# Fitting a helical minibinder to a charged transposase surface

A surface that mixes arginines with exposed hydrophobic side chains poses a chemical problem: a binder must cover the oily patches without burying charges that have no partner. The target here was such a site on a bacterial IS111A/IS1328/IS1533 transposase, and the binder was a two-helix protein of 63 residues. Every structure and binding effect described here was a computational prediction, not a measurement.

Target sequence: MASFLGIDVSSLSLDAAVRPQGIKMHLSNDPTGFEALLESLRKLSIKRVLLEATGGYERDVMRFLQDAGYKVIRVNPRRARSFADSLGIKAKTDAIDAEVLAHYAEVIPDQPSLRISPERALLRELLQQRDRLVQQRDDDLRRLKQVQSTAVANYLNANLKHFKAQIKLVEREIEQQTAMLNDERVTQLIKVKGIGMVTAGKLVALLPELGRVESREIASLVGVAPFNHDSGKFMGKRSISGGRFAVRRSLYMACLVAMRYNPALKARYQSLRERGKLPKVAIVACMRTFIVRLNAMLRTGTSWLDLVLPQPESTT

Starting binder: MSEAMKQVLFDIDMTLGFMDRAAIEQQKGPGGDRMRELQREMAMLERELDALDEEYDETFYRE

Structure prediction before any mutation:
Amino acid sequence: MASFLGIDVSSLSLDAAVRPQGIKMHLSNDPTGFEALLESLRKLSIKRVLLEATGGYERDVMRFLQDAGYKVIRVNPRRARSFADSLGIKAKTDAIDAEVLAHYAEVIPDQPSLRISPERALLRELLQQRDRLVQQRDDDLRRLKQVQSTAVANYLNANLKHFKAQIKLVEREIEQQTAMLNDERVTQLIKVKGIGMVTAGKLVALLPELGRVESREIASLVGVAPFNHDSGKFMGKRSISGGRFAVRRSLYMACLVAMRYNPALKARYQSLRERGKLPKVAIVACMRTFIVRLNAMLRTGTSWLDLVLPQPESTT
Amino acid sequence: MSEAMKQVLFDIDMTLGFMDRAAIEQQKGPGGDRMRELQREMAMLERELDALDEEYDETFYRE
Repeated sequence: MASFLGIDVSSLSLDAAVRPQGIKMHLSNDPTGFEALLESLRKLSIKRVLLEATGGYERDVMRFLQDAGYKVIRVNPRRARSFADSLGIKAKTDAIDAEVLAHYAEVIPDQPSLRISPERALLRELLQQRDRLVQQRDDDLRRLKQVQSTAVANYLNANLKHFKAQIKLVEREIEQQTAMLNDERVTQLIKVKGIGMVTAGKLVALLPELGRVESREIASLVGVAPFNHDSGKFMGKRSISGGRFAVRRSLYMACLVAMRYNPALKARYQSLRERGKLPKVAIVACMRTFIVRLNAMLRTGTSWLDLVLPQPESTT
Repeated sequence: MSEAMKQVLFDIDMTLGFMDRAAIEQQKGPGGDRMRELQREMAMLERELDALDEEYDETFYRE
């Protein structure tokens, strides 16, 4: 029998209610209370947990329950109140609020839930830091081209040295955290010439759909080319978000490298060039093929047989 | 991969980053001139990458 847990979180306490059984609990908002909650849930089939955002007091219990394998949904207080109003409930007591949240957990449409483990949250934060450092490096590289003062150039070069060193350090951490995920997609991705551990980490953290959706959906999510803003209504605001831009940029660069080493992509590029197509047109065609095949490889576990690795032992 | 090819790839990646930011600004209005300049630079970089492949092939046949 499916059960539904609602939790009303405060700074010091948790009020929990389980539907349809009518179980109610008042627990401390600390590890002792979390363990007591888990013990109370042990004999129940909890399908969903729903809690209300409370300015961060909910973070620890949410993480604890997610680590224990529960599907946890966080709603803002405005939505919880709107639901209560729709049922005609006007009470202000805390016990009613937990029961309302348990009811909301029962009736809310089933939604895909991406677990944000501490490991994935750290990886996303490291990737964001790397992107900030890269942007700072690139900005100062451009300024260096324009500067006339030797003294200003010296300050810019000192900044560049610092940013480059920090990027290397952050990349090392990203590689370590990506490996520690034990995500099988990473193993497959790094076999593709042009995709290293940093790019693989970015893909699994920022494009979790890769390998898990149909080819036309993944091509739509990523887009056709990084600089083609005339593609109409594709992706709307998702194509503008920094994460989606960063993923598309990384895939584009991986494709340019893969085209150098992969015979099928190289042949496709060369064929289009021989037909008189501009380099941009040929690259965009290869980019679409590259994304679709990466997705298929991860979906089916099949090898991308046309991935050409360097052959150092060849008799040539 | 040659050092020249690595530098062109680095410049492409950097230009893509500037283009991403310019695309956000263009949605707000007056970013069109900046995007066109970046697109022109990207086309030049893409031709440089293409030319490096041809130069490598010609060198190989001469040897």

At the start, the binder's first helix laid L9, I12 and L16 against the target patch around M253 and L256, while its F10, M14 and F18 met the target helix bearing D138 and L141. The second helix offered D50 and D53 to target R273 and R260.

## Design 1: D20A, R34E and L49N

Together, D20A, R34E and L49N gave a large predicted loss. Binder D20 had rested on target F245, R34 had sat near the like charge of target R142, and L49 had covered target L256. The variant could not be placed reliably. A polar asparagine may have suited L256 poorly, but no substitution was tested alone.

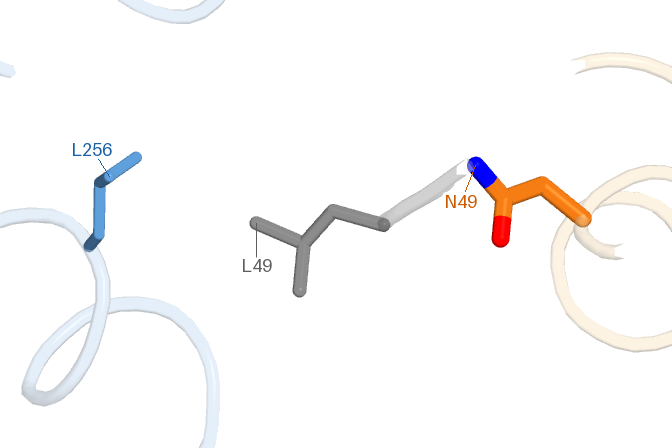
L49N is laid onto the earlier pose beside target L256, with the old side chain gray, the new one orange and the target blue. Throughout, dashed lines are the polar contacts of just the one model drawn; the text goes by what most predictions agree on, which may be fewer bonds.

## Design 2: D13E, E54R and Y61F

With D13E, E54R and Y61F, the binder was more likely to bind than the start, by the model. Binder E13 still touched target M253 but lacked aspartate's salt bridge and backbone hydrogen bond to target R249, which now paired with binder D20. On the second helix, R54 lay near the like charge of target R273, and neither residue at position 61 made a steady contact. These contacts did not clearly explain the gain. All three substitutions were carried forward.

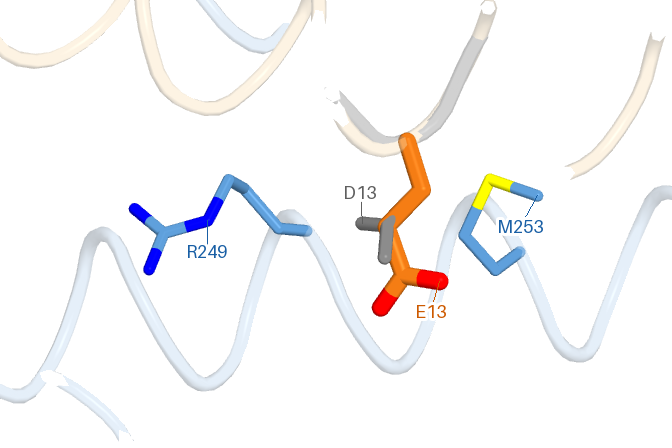
D13E is shown with target R249 and M253.

## Design 3: F18P

F18P made binding far less likely, by the model. The phenylalanine had lain against target D138 and R142, and no dependable pose emerged without it. Proline lacks both the broad ring and the backbone NH that a helix needs, so it may have damaged contact and fold together.

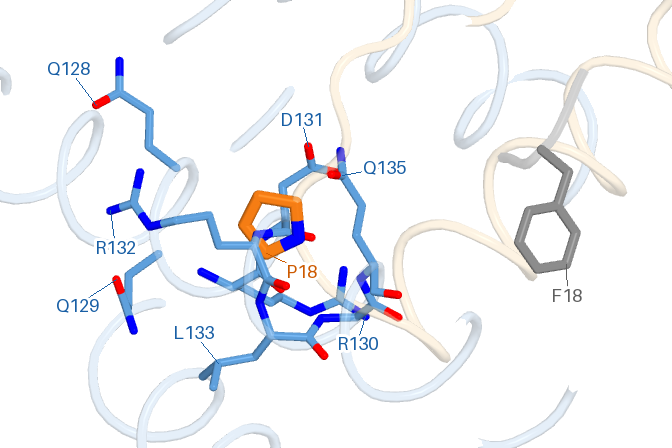
F18P is overlaid on the earlier pose, with target Q128 through Q135.

## Design 4: D53L

A large predicted loss followed D53L. In this pose, binder D53 had formed a salt bridge with target R260, which leucine could not supply. That may be why the variant found no convincing position on the target.

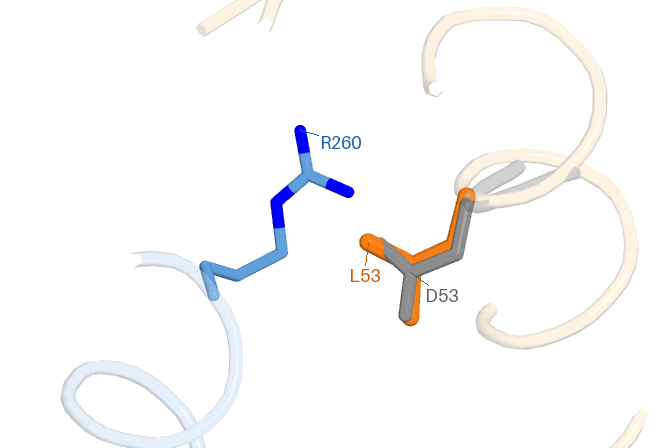
D53L is laid onto the earlier pose near target R260.

## Design 5: E13Y

E13Y left the binder far less likely to bind, by the model. Binder E13 had touched target M253, whereas the variant's placement was uncertain. Aspartate and glutamate had both been accommodated, suggesting that tyrosine was too bulky or that negative charge mattered near target R249.

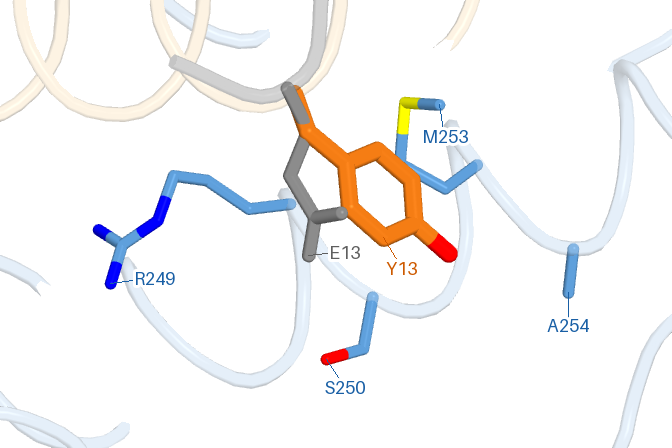
E13Y is overlaid on the earlier pose among target R249, S250, M253 and A254.

## Design 6: D53E

D53E produced a large predicted loss, with no reliable pose. Glutamate preserved the charge that had paired binder D53 with target R260, adding only a methylene group. Charge alone therefore seemed insufficient, and this arrangement may have depended on aspartate's shorter reach.

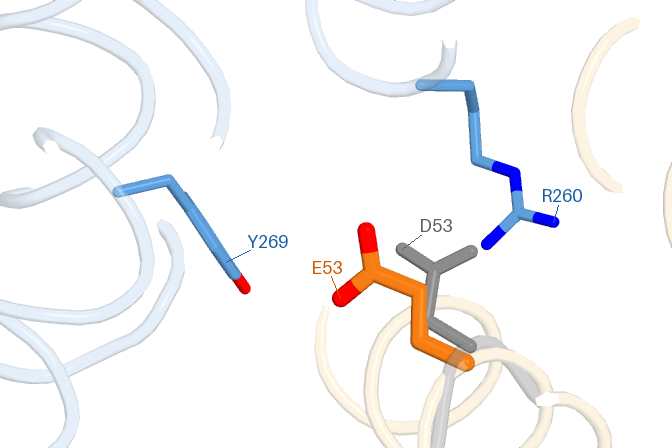
D53E is laid onto the earlier pose with target R260 and Y269.

## Design 7: Q26M

Q26M brought a large predicted gain and was carried forward. Neither glutamine nor methionine, late in the first helix, touched the target steadily, yet the whole binder shifted. Its A23 and Q27 reached target F245, and its M1 met target V257. Binder R34 moved away from the like charge of target R142, while D20 stopped packing against target R249 and E46 lost its hydrogen bond to target Y252.

The effect was presumably indirect. Methionine may have altered the binder's own packing, although the contacts did not reveal how.

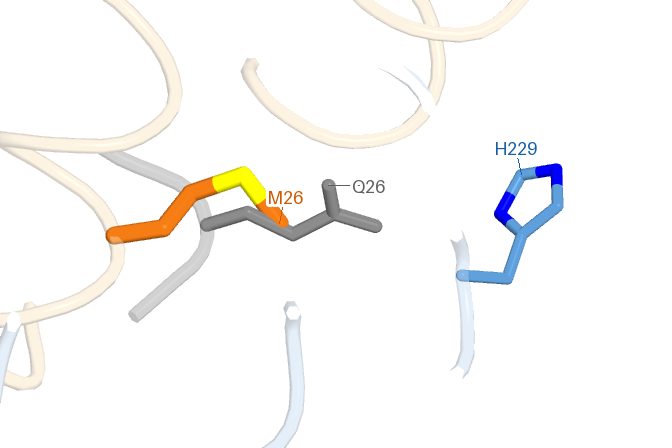
Q26M is shown with target H229.

## Design 8: L16Q, R21N and Q27Y

Combining L16Q, R21N and Q27Y made binding far less likely, by the model, and left no trustworthy pose. Binder L16 had nestled among target P226, R249 and Y252. R21 had touched target Q135 and paired with D139, and Q27 had met target S239 and F245. Lost hydrophobic packing, a lost salt bridge or added bulk could each have contributed.

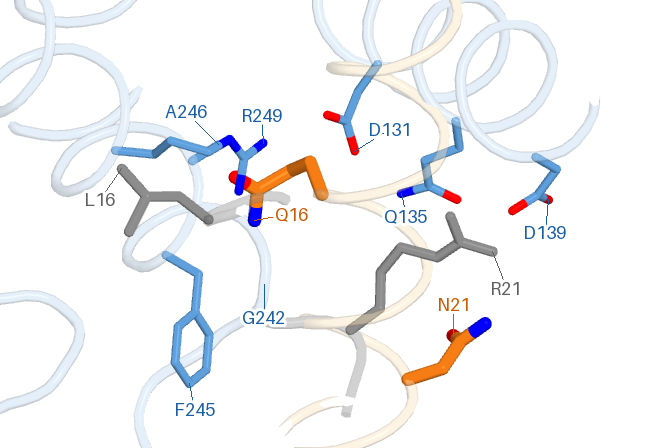
L16Q and R21N are overlaid on the earlier pose, with target residues including Q135, D139, F245 and R249.

## Design 9: Q27M

For Q27M, the result was a large predicted loss. Glutamine had rested against target S239 and F245, but methionine made no lasting contact. The pose shifted, taking binder A23 off F245 and returning binder R34 to the neighborhood of target R142. The polar amide may have helped seat this end of the helix, so a substitution favored at position 26 did not transfer next door.

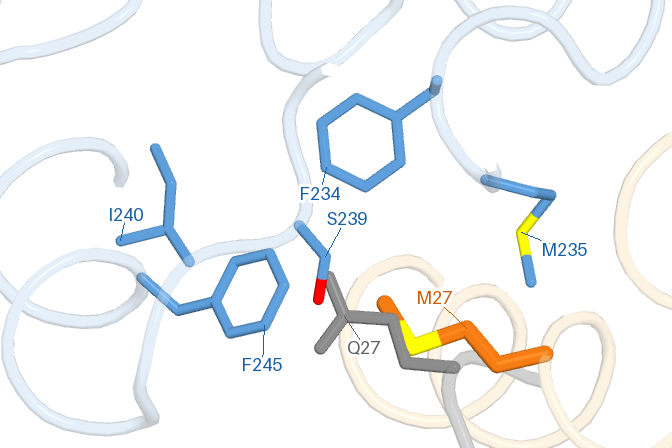
Q27M is shown with target F234, M235, S239, I240 and F245.

## Design 10: F60L

By the model, F60L was far less likely to bind. In the best design so far, binder F60 lay against target M259, R260, K266, Y269 and Q270. Leucine held none of these contacts, and the binder moved, losing some first-helix contacts too. The broad aromatic ring probably anchored the second helix in a way the smaller side chain could not.

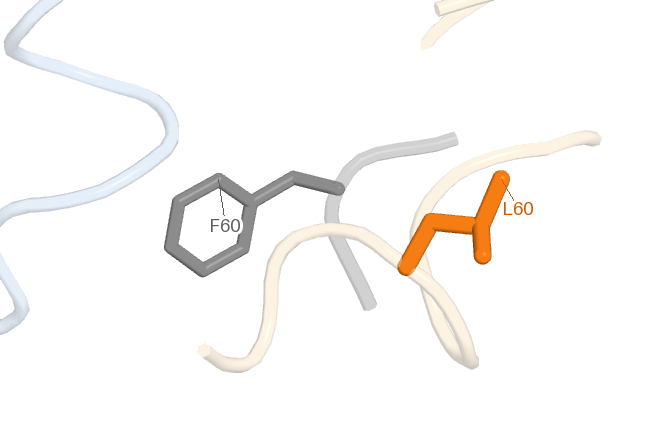
F60L is shown with the old binder laid onto the new pose and no target residue near enough to draw.

## Design 11: Y56I

Y56I caused a large predicted loss. The binder's tyrosine had covered target L256 and M259 and formed a hydrogen bond to the L256 backbone. Isoleucine kept only the packing against L256. New contacts elsewhere, including a hydrogen bond from binder D53 to target Y252, apparently could not replace the ring's reach and its hydroxyl.

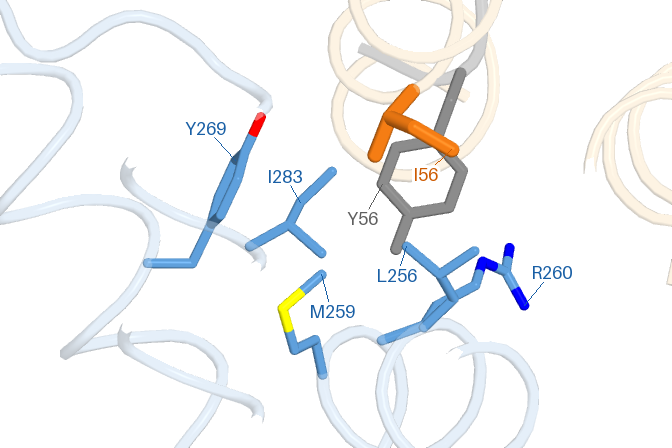
Y56I is shown among target L256, M259, R260, Y269 and I283.

## Design 12: D53L

D53L, now made alongside M26, gave a predicted gain and was kept. In the shifted pose, binder D53 had been touching hydrophobic target I283, with no salt bridge to R260. Leucine lay against target K280, plausibly along its hydrocarbon stem, and binder Y56 gained contact with I283.

The same substitution had given a large predicted loss in design 4. The likely difference was the surroundings: there it removed a paired charge, and here an unpaired one.

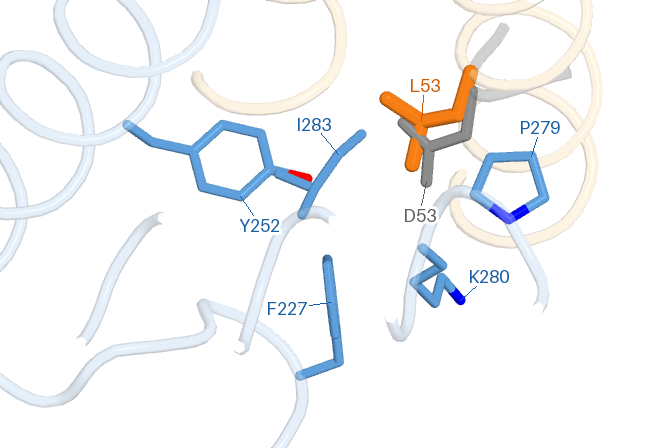
D53L is shown with target F227, Y252, P279, K280 and I283.

## Design 13: L9M

L9M left predicted binding essentially unchanged and was not kept. Methionine preserved leucine's contacts with target M253 and L256 and reached V257, but binder M1 lost its contact with V257. One hydrophobic contact may simply have replaced another.

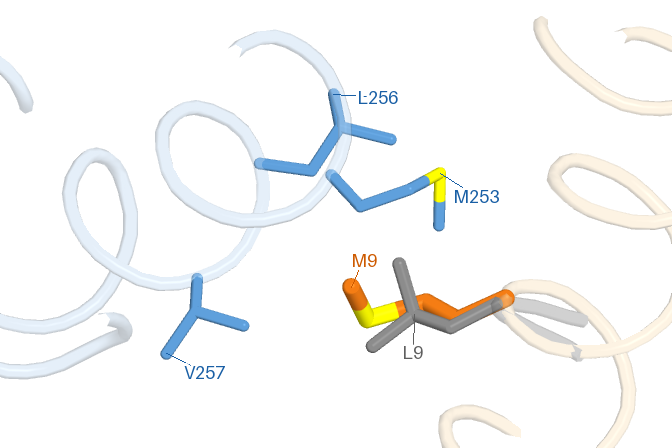
L9M is shown against target M253, L256 and V257.

## Design 14: M14K

With M14K, the binder was about as likely to bind as before, by the model. Lysine still touched target D138, but lost methionine's contact with target L141 and approached the like charge of target K145. The contacts did not explain this tolerance. M14 stayed.

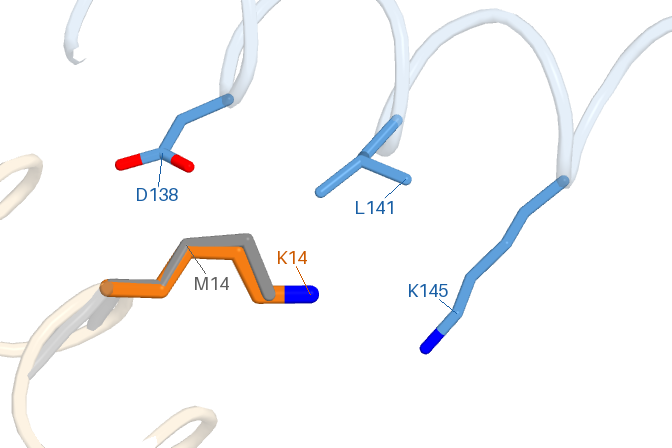
M14K is shown with target D138, L141 and K145.

## Design 15: L9W

L9W led to a predicted loss. Like methionine, tryptophan retained target M253 and L256 and took over V257 from binder M1. However, binder M5 also left target R260, and Y56 left target M259, although Q27 gained a hydrogen bond to the backbone of target I240. The large, rigid ring may have disturbed neighboring packing that flexible methionine spared.

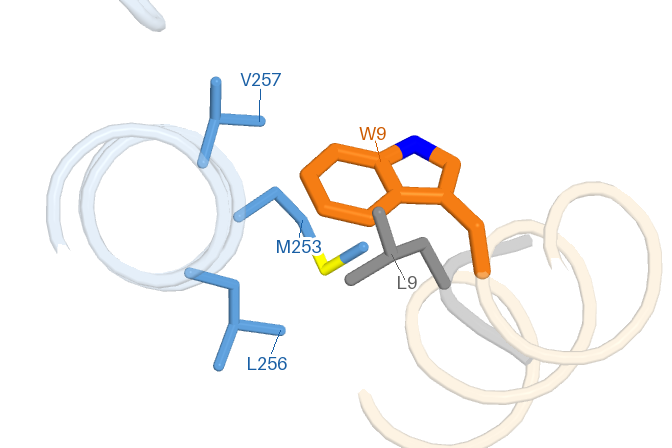
L9W is shown against target M253, L256 and V257.

## The resulting binder

Design 12 was the best overall, carrying D13E, Q26M, D53L, E54R and Y61F. By the model, it was far more likely to bind than the start, and its interface was confidently placed.

Final sequence: MSEAMKQVLFDIEMTLGFMDRAAIEMQKGPGGDRMRELQREMAMLERELDALLREYDETFFRE

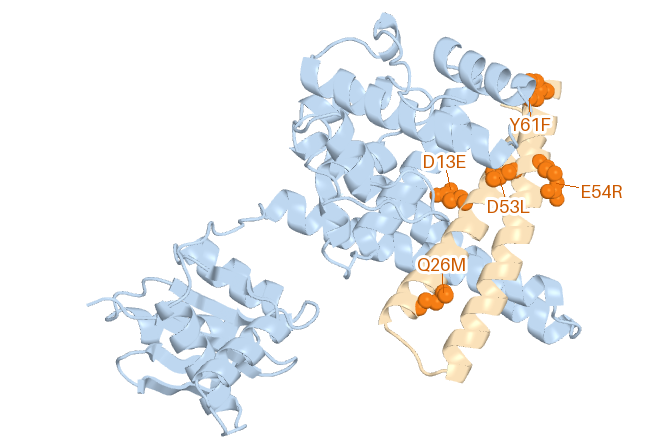
The whole final complex shows the target in pale blue and the binder in pale orange, with side chains that differ from the start as orange spheres.

## What this target wanted from a binder

On the binder's first helix, the predictions favored leucine or methionine at position 9 against target M253 and L256, an acidic residue at 13, phenylalanine at 18, and methionine at 26 beside a Q27 that reached target F245. Hydrophobic F10, I12 and L16 also lined the interface, though none was tested alone. Position 14 tolerated lysine.

On the second helix, they favored aromatic Y56 and F60 around target M259, and leucine at 53 only once the pose had freed that position from target R260. Salt bridges flanked this packing, joining binder D20, R21, E41, D50, D57 and E63 to target R249, D139, R142, K280, R273 and R260, respectively, although their individual worth was not isolated.

The predictions disfavored proline at 18, bulky rings at 9 or 13, methionine at 27, smaller aliphatic replacements at 56 or 60, and altering D53 while it held a salt bridge.